The target is a GH32 C-terminal domain-containing protein from Duncaniella.

Target sequence: MKSVSKTSLGSKARTYSIPELCEIDMEISPKKAESVEIELSNAAGEKVVMIYDAKSDSLSFDRCKSGIVDFSQDFPAVTVSPAYTDGDKVGLRIFIDRSSIEVFGKDGRFAMTNLVFPNSPYSRLSVRATGGSARLSDLKIYSITVE

Starting antibody Fv, with heavy and light chains each numbered sequentially: VH: QVQLQESGPGLVKPSETLSLTCTVSGGSDSYIIYSLGWIRQPPGKGLEWIGSIFRTGSTFYNPSLKSRVTISVDTSKNQFSLKMNSMTAADTAVYYCARFGIIIEDPGGPRSSYVADYWGQGTLVTVSS VL: QSALTQPPSVSGAPGQRVAISCTGSSANIGGRNYVHWYQQLPRTAPKLLIYGDSKRPSGVPDRFSGSQSGTSASLVITGLQPEDEADYFCQSYDTSLGGNVFGTGTKVTVL

This is the structural model for those sequences.
């Protein structure tokens, strides 16, 4: 388990190492920011980009550059869910498996499940804010051992 | 309110590349996650979606046009562009840029429907020798 | 490009009701994808008329209504007025194409 103290988020990304199989628990206060970007990436530059849009209270999940995506025309996709936040906090649980990423709201109001086929495991979490500063008020990274 | 304006040449020679730019301004109601896209309408005919670009830079293209089309965005200028190679007379059309807003669905499906809620005025592009 | 099928034209006298069909497939309308409608007045850009099957943006009169059933959608204009003379297009998302698809368009003529 890795835990991070309260941290200010601005245009410069905060970056953390992550295990291949992990759960990421985070809480973000958007404050004045227009959006918060959460990126999972590997050294080959393959990535999943999530954006929380504070104005619409929604979360997008972009897997278009996540790895192998060209086997179906519909696979490279951006999906969007309402976040159903109850004020100024966004709580997320993100489960990273070998071929899937699942994102849950901590209050249980939404879930997003996406298959991914990266050529190497995602090893990096980056978080930043756009259009103003935000706060990362809780971040915990749990390694998941083989089931 | 969101406004879109197309710019670029009105005349293109056969086999050459069309280059159009769309400038996006306003935005008092820009709280919906959206994409920016190009749509064309040949004279007296219907609408054909060309492609769209999401704010992450991810692009989506009509498969019938994908081999000839590149859409890019310059977020610092609030602009996005269309390049279409190998133009022919069949490509003569009014070209529109548009914003595709998303209707956020409850968790029943990964596919949200995109609606063109703001359109540019359109620019006629004629392909002739 | 695959297209959603609309009748080429419909007509009605002022005050009458006209209906415009939009027929798709399981890859689009029948796949739980919303239908949107656009009005294109002569020599102008299209304008959003109906979204999310049946919702009207602010400023669109309630004589315009939309519905969806199965693989088809319908736009109904009641109390037809001369300013309703325009082309009307439906639009949805198509999963087999991985993108947007428009209808073939319907010209409404007011007699």
């Amino acid at each position: 388990m890795k835990s991070v103290s309260k941290t200010s988020l601005g245009s410069k990304a905060r970056t953390y190492s992550i295990p291949e199989l992990c759960e990421i628990d985070m809480e973000i206060s958007p404050k004045k920011a227009e959006s918060v970007e959460i990126e999972l990436s590997n050294a080959a530059g393959e990535k999943v980009v999530m954006i929380y849009d504070a104005k619409s209270d929604s979360l997008s999940f972009d897997r278009c550059k996540s790895g192998i995506v060209d086997f179906s025309q519909d696979f490279p996709a951006v999906t969007v869910s309402p976040a159903y936040t109850d004020g100024d906090k966004v709580g997320l649980r993100i489960f990273i498996d070998r071929s899937s990423i699942e994102v849950f709201g901590k209050d249980g109001r939404f879930a997003m499940t996406n298959l991914v086929f990266p050529n190497s495991p995602y090893s990096r979490l980056s978080v930043r804010a756009t259009g103003g500063s935000a706060r990362l008020s809780d971040l915990k990274i749990y390694s998941i051992t083989v089931e | 309110q969101v406004q879109l304006q197309e710019s670029g040449p009105g005349l293109v020679k056969p086999s050459e590349t069309l280059s159009l730019t769309c400038t996006v301004s306003g935005g008092s109601d820009s709280y919906i996650i959206y994409s920016l896209g190009w749509i064309r309408q040949p004279p007296g005919k219907g609408l054909e979606w060309i492609g769209s670009i999401f704010r992450t830079g991810s692009t989506f293209y009509n498969p019938s046009l994908k081999s000839r089309v590149t859409i890019s965005v310059d977020t610092s200028k609030n602009q996005f562009s269309l390049k279409m190679n190998s133009m022919t007379a069949a490509d003569t059309a009014v070209y529109y840029c548009a914003r595709f807003g998303i209707i956020i669905e409850d968790p029943g499906g990964p596919r949200s429907s995109y609606v063109a809620d703001y359109w540019g005025q359109g620019t006629l592009v004629t392909v002739s020798s | 490009q695959s297209a959603l099928t609309q009748p080429p034209s419909v007509s009605g006298a002022p005050g009458q009701r006209v209906a415009i069909s939009c027929t798709g497939s399981s890859a689009n309308i029948g796949g739980r994808n919303y239908v949107h409608w656009y009005q294109q007045l002569p020599r102008t850009a299209p304008k959003l008329l109906i979204y999310g099957d049946s919702k009207r943006p602010s400023g669109v009169p309630d004589r315009f209504s939309g519905s969806q059933s199965g693989t088809s959608a319908s736009l109904v204009i009641t109390g037809l007025q001369p300013e309703d003379e325009a082309d009307y297009f439906c639009q949805s998302y198509d999963t087999s194409l991985g993108g947007n698809v428009f209808g073939t368009g319907t010209k409404v003529t007011v007699l």

Every structure and binding outcome here is a computed prediction, not a measurement.

Heavy R55, in CDR-H2, hydrogen-bonds to the target's S35 and rests on I51, while heavy D106, in CDR-H3, has no steady contact. Does R55G with D106T gain affinity? No, predicted affinity falls far below that of the starting design, our reference. The model cannot place this variant reliably. Glycine can replace neither arginine's hydrogen bond nor its packing, a likely cost, though D106T may contribute.

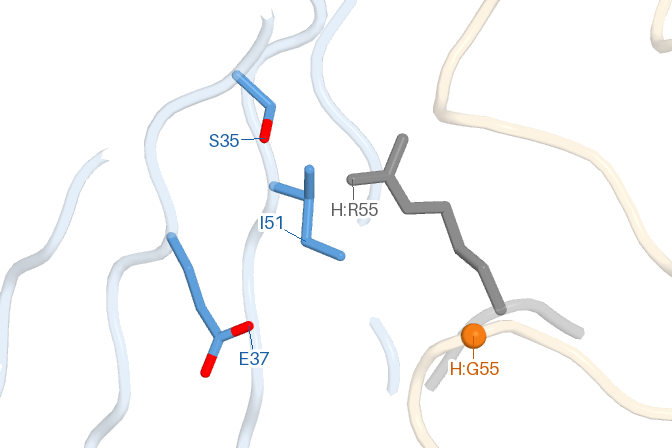
Heavy R55G near the target's S35, E37 and I51, with the old side chain in gray, the new in orange and target residues in blue. In every panel, a dashed line is a polar contact in that particular model; a bond that most other predictions lack is treated as absent in the text.

Heavy I33, in CDR-H1, lies against the target's D53, S58, S60 and V80, and light T95, in CDR-L3, grazes D74. Is it true that I33L with T95S would leave binding unaffected? No, predicted binding rises, and this variant becomes the reference. Heavy L33 keeps only the target's S58 and V80, while light S95 settles against D74. Both edits remove a branch next to the backbone, which may ease the fit, but their effects cannot be separated.

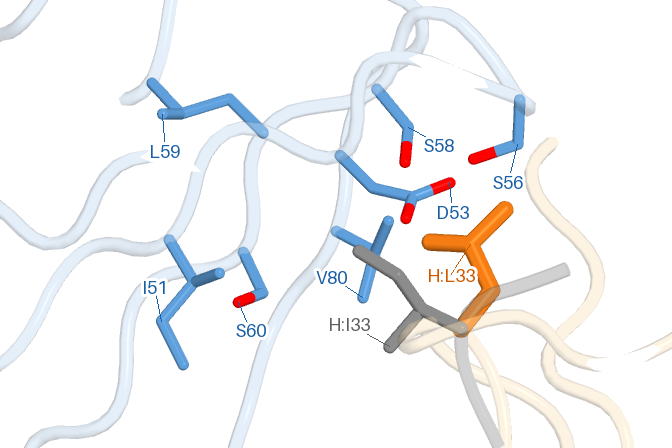
Heavy I33L among the target's D53, S58, S60 and V80.

Heavy T56, in CDR-H2, packs against the target's V49 and D62 and hydrogen-bonds to D62. Heavy P110, in CDR-H3, has no lasting contact. Would T56S with P110S be a gain or a loss? A large predicted loss, with no dependable binding pose. Serine keeps the hydroxyl but lacks threonine's methyl group, and removing proline may loosen the loop. Either could matter.

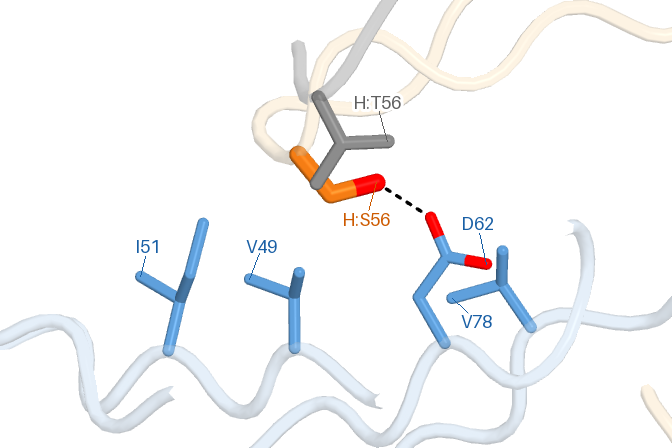
Heavy T56S beside the target's V49, I51 and D62.

In CDR-H2, heavy F54 sits on the target's V78, and heavy G57 makes no regular contact. Might the variant with F54L and G57E be expected to bind more poorly? Yes, much poorer binding is expected, and its placement is uncertain. Leucine lacks the broad aromatic face, while glutamate may strain the loop or bring negative charge too near the target's D62.

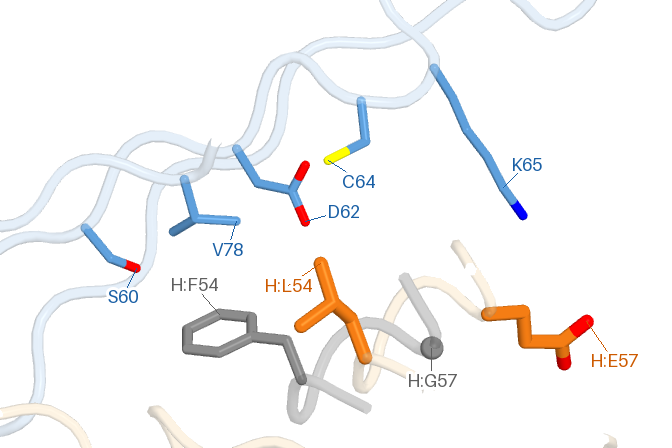
Heavy F54L and G57E near the target's S60, D62 and V78.

Heavy T56 meets the target's V49 and D62, and heavy S112, in CDR-H3, just brushes V80. Where does T56S with S112L belong: stronger binder, weaker binder or no change? Much weaker, by prediction, and no trustworthy complex emerges. T56S has now featured in two losses, which casts suspicion on it, but the bulkier leucine could also be responsible.

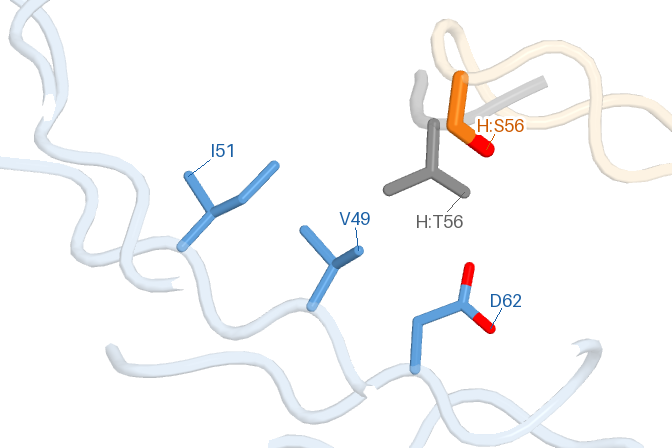
Heavy T56S, overlaid on the reference pose, near the target's V49, I51 and D62.

Heavy D29, in CDR-H1, skims the target's K55, as heavy S112 does V80. Does D29S with S112L raise affinity? No, computed affinity drops sharply, and the pose is unresolved. With heavy T56 intact this time, leucine at 112 looks suspect in its own right, although losing a negative charge near the target's lysine may also hurt.

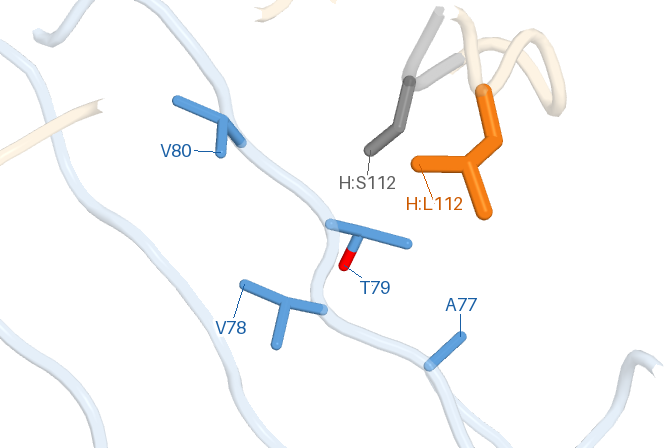
Heavy S112L, overlaid on the reference pose, near the target's V78, T79 and V80.

Heavy G27, in CDR-H1, holds no steady contact, whereas heavy R55 engages the target's S35 and I51. Would G27A with R55K leave binding as it is? No, predicted binding drops steeply, and the model finds no convincing arrangement. Lysine keeps the charge but lacks arginine's flat group of hydrogen-bond donors, so charge alone may not suffice. Alanine could also disturb its own loop.

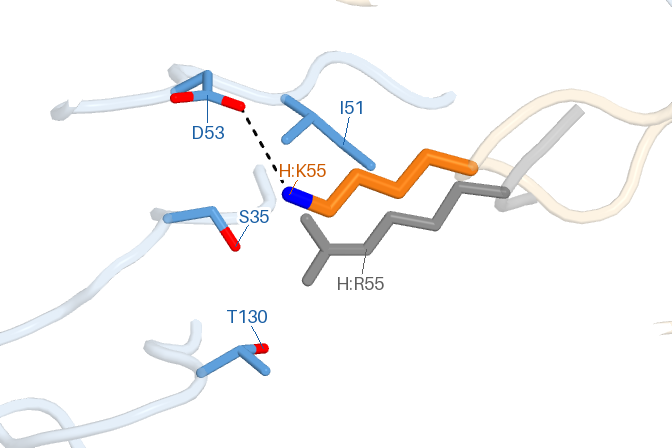
Heavy R55K near the target's S35, I51 and D53.

In CDR-H3, heavy S112 and Y114 only graze the target's V80 and V78, respectively. Would S112N with Y114E be a gain or a loss? A large predicted gain, and both edits enter the reference. Neither new residue makes a steady contact. Elsewhere, heavy T56 picks up the target's I51, and heavy I102 loses V80. These contacts do not explain the gain, which may come from a change in the loop's preferred shape.

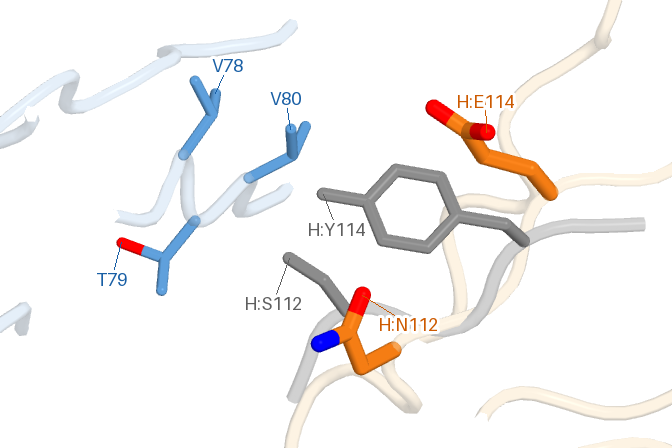
Heavy S112N and Y114E near the target's V78, T79 and V80.

Heavy T56 now touches the target's V49, I51 and D62, while heavy P110 still has no regular partner. Might T56K with P110D be expected to bind more poorly? Yes, far more poorly, with no reliable pose predicted. Lysine might seem a match for the target's D62, but it is probably too long for a site that accommodates threonine. Replacing the proline is another possible cause.

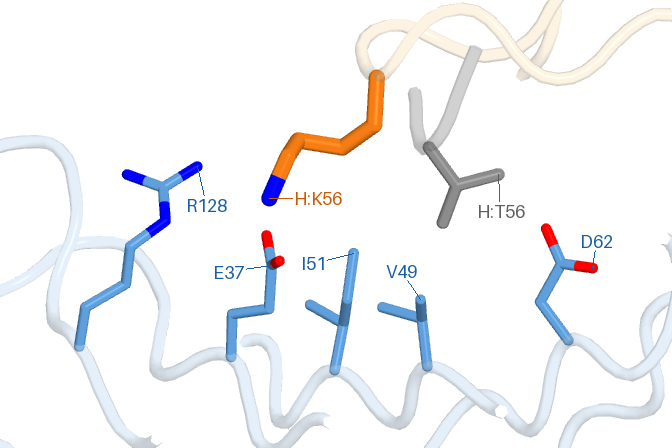
Heavy T56K, overlaid on the reference pose, near the target's V49, I51 and D62.

Heavy I32, in CDR-H1, has no consistent contact, and heavy I104, in CDR-H3, lies on the target's V80 and P82. Does I32G with I104P make a stronger binder, a weaker one or no difference? A stronger one, as modelled, and it becomes the reference. Heavy G32 lightly touches the target's D53 and S56, and heavy P104 spans V80, S81 and P82. Heavy E105 gains a backbone-to-backbone hydrogen bond with the target's V80, heavy I102 returns to V80, and heavy L33 gains packing on S58. Heavy R55 loses a salt bridge to the target's D53, and heavy D106 a hydrogen bond to Y84. Proline may hold the loop in a shape suited to backbone pairing, though the glycine could share the credit.

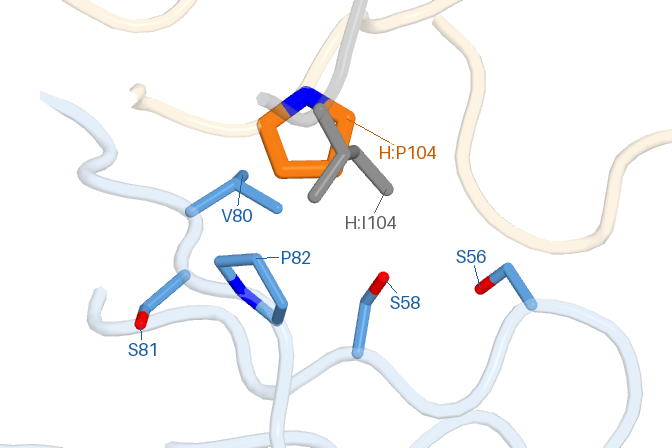
Heavy I104P beside the target's V80, S81 and P82.

Heavy P104 covers the target's V80 through P82, and light L97, in CDR-L3, brushes Q73. Does P104W with L97I improve affinity? No, predicted affinity declines. Both new residues keep the same partners, and heavy R55 regains its salt bridge. However, heavy E105 loses its backbone bond to the target's V80 and its packing on S81, and heavy N112 loses a bond that it makes in the reference to the backbone of V78. This suggests that loop geometry matters more here than side-chain size.

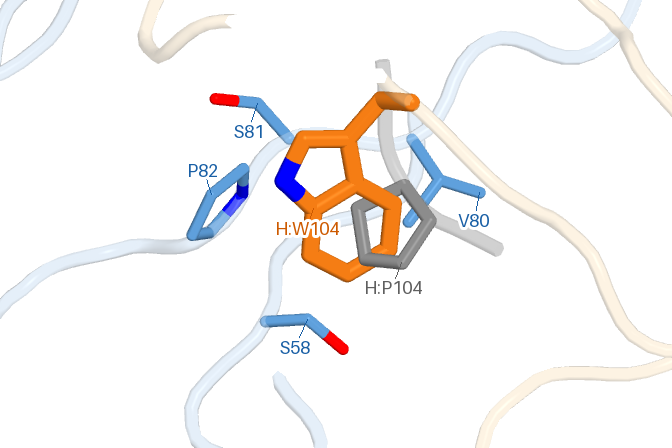
Heavy P104W beside the target's V80, S81 and P82.

In CDR-H2, heavy F54 rests on the target's S60 and V78, and heavy F60 on C64, A77 and V78. Is it true that F54G with F60H would leave binding unaffected? No, a large drop is predicted, and the variant cannot be positioned with confidence. Deleting one ring and making the other smaller and more polar probably strips away hydrophobic cover around the target's V78.

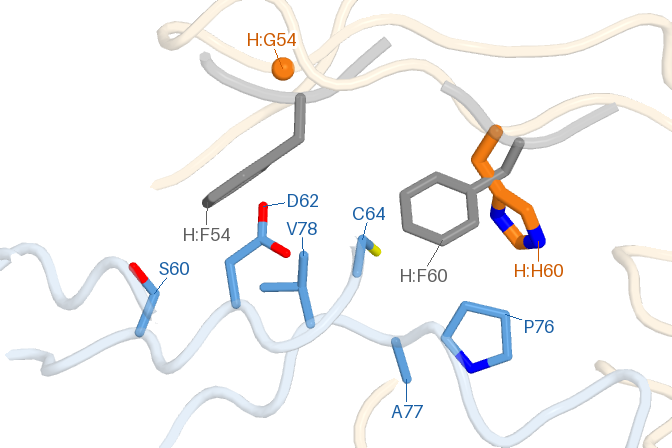
Heavy F54G and F60H, overlaid on the reference pose, near the target's S60, C64, A77 and V78.

Heavy S28, in CDR-H1, skims the target's K55, and heavy F60 occupies the patch of C64, A77 and V78. Would S28Y with F60Y be a gain or a loss? A large loss in the prediction. Heavy Y28 finds no steady partner, and heavy Y60 only grazes the target's V78. New contacts appear, from heavy R111 to the backbone of the target's D74 and from light Y93 to F75 and P76, but do not compensate. The added hydroxyl may keep the ring from seating on this mostly nonpolar patch.

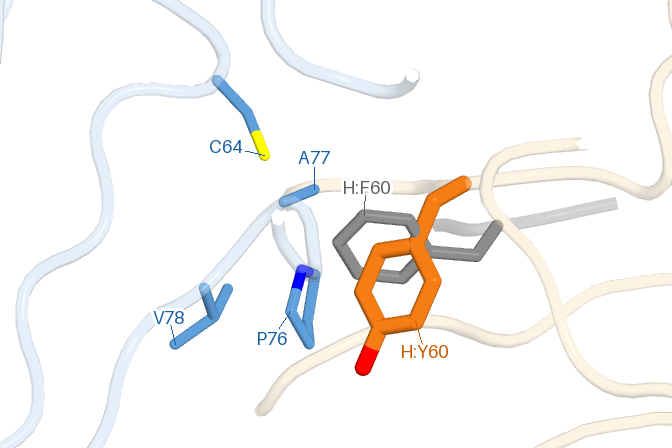
Heavy F60Y near the target's C64, A77 and V78.

In the reference, heavy N112 hydrogen-bonds to the backbone of the target's V78 and V80 and packs against T79 and V80, while heavy F60 covers its usual patch. Might F60H with N112E be expected to bind more poorly? Yes, much weaker binding is expected, without a credible pose. Asparagine's amide can both donate and accept hydrogen bonds, whereas charged glutamate only accepts. That may spoil the backbone pairing, though histidine at 60 is suspect too.

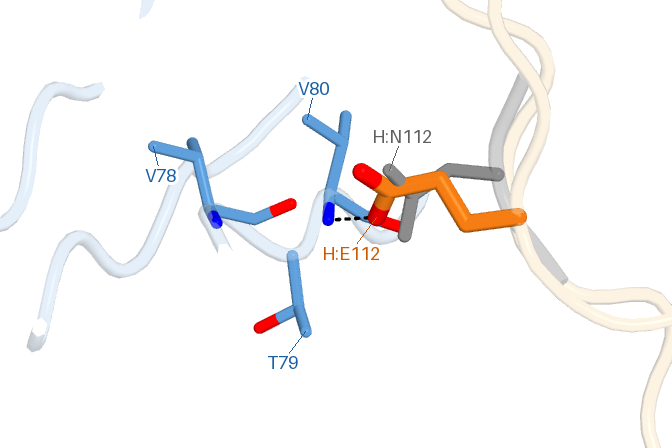
Heavy N112E beside the target's V78, T79 and V80.

Heavy T56 bonds to the target's D62 beside V49, and heavy N112 to the backbone of V78 and V80. Is T56S with N112L a stronger binder, a weaker binder or unchanged? It is predicted to be far weaker. Heavy S56 keeps threonine's contacts, and heavy L112 lies along the target's V78 through V80 without the hydrogen bonds. Heavy R55 regains its salt bridge, but heavy F54, heavy E105 and light S95 lose packing on the target's S60, S81 and D74, respectively. Nonpolar contact seems a poor substitute for the amide's bonds, although T56S may add to the loss.

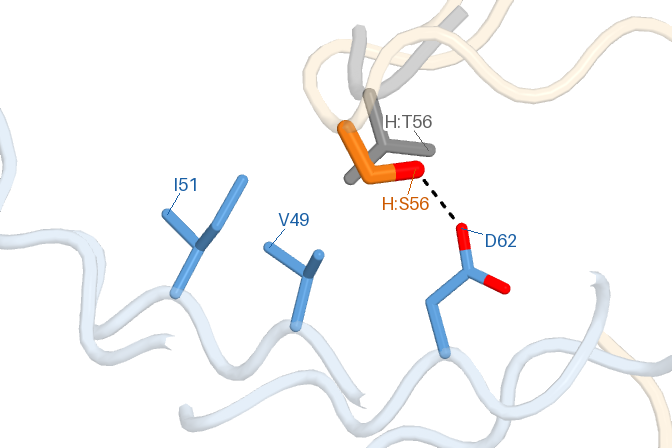
Heavy T56S beside the target's V49, I51 and D62.

Heavy F54 lies on the target's S60 and V78, and heavy T56 on V49 and D62. Does F54Y with T56S gain affinity? No, modelled affinity is greatly reduced. Heavy S56 again keeps its contacts, but heavy Y54 loses the target's S60, heavy R55 leaves I51, and light S95 leaves D74. Heavy F60 adds the target's P76, and light Y93 a hydrogen bond to D74. Small changes to two nearby side chains may be enough to unsettle CDR-H2.

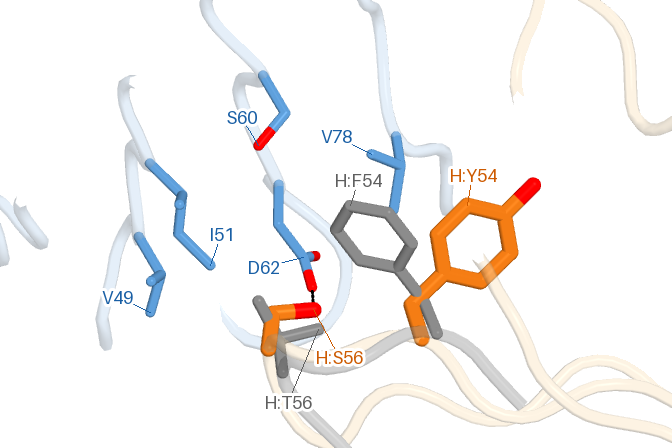
Heavy F54Y and T56S near the target's V49, S60, D62 and V78.

Heavy F60 packs against the target's C64, A77 and V78, and heavy R111, in CDR-H3, forms a salt bridge with D74. Would F60V with R111K leave binding unaffected? No, predicted binding drops. Neither replacement holds a steady contact. Valine is probably too short to reach the patch, and lysine keeps the charge without reproducing arginine's bridge.

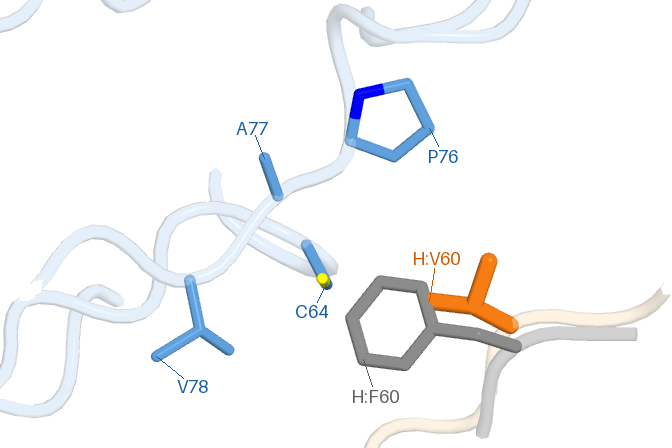
Heavy F60V near the target's C64, A77 and V78.

The best design overall is the reference established by I32G with I104P. It carries heavy I32G, I33L, I104P, S112N and Y114E, plus light T95S. It is predicted to bind far better than the start, with a confidently modelled interface.

Final sequence: VH: QVQLQESGPGLVKPSETLSLTCTVSGGSDSYGLYSLGWIRQPPGKGLEWIGSIFRTGSTFYNPSLKSRVTISVDTSKNQFSLKMNSMTAADTAVYYCARFGIIPEDPGGPRNSEVADYWGQGTLVTVSS VL: QSALTQPPSVSGAPGQRVAISCTGSSANIGGRNYVHWYQQLPRTAPKLLIYGDSKRPSGVPDRFSGSQSGTSASLVITGLQPEDEADYFCQSYDSSLGGNVFGTGTKVTVL

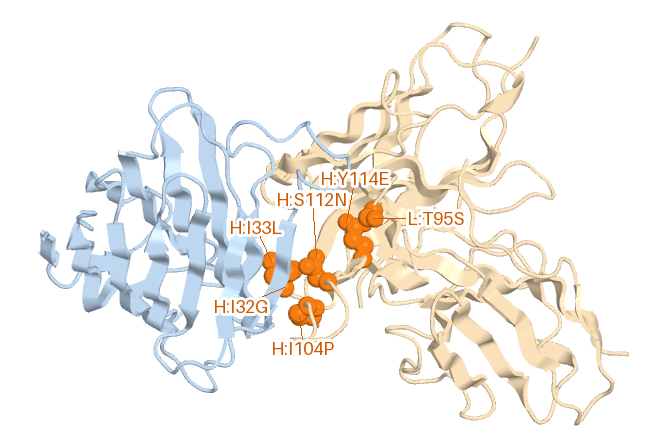
The final complex, with the target in pale blue, the binder in pale orange and side chains that differ from the start as orange spheres.

Since every variant pairs two edits, preferences at single positions remain inferences. The predictions favor keeping CDR-H2 intact. Phenylalanines at heavy 54 and 60 cover the target's V78 and the nearby S60, C64 and A77. Arginine at heavy 55 reaches the target's S35 and I51, while the small hydroxyl side chains of heavy T56 and S58 bond to D62.

Along the target's V78 to P82, the predictions favor packing combined with backbone hydrogen bonds: nonpolar heavy L33 and I102, proline at heavy 104 next to the bonding backbone of E105, and an amide at heavy 112. The target's D74 is met by heavy R111, light Y93 and the small light S95. Heavy G32 and E114 arrive with predicted gains but make little direct contact.

The predictions argue against smaller or more polar replacements for either phenylalanine, lysine for either arginine, tryptophan at heavy 104, and leucine or glutamate at heavy 112. Even serine for heavy T56 appears only in variants with large predicted losses, so chemical similarity is no assurance of fit on this surface.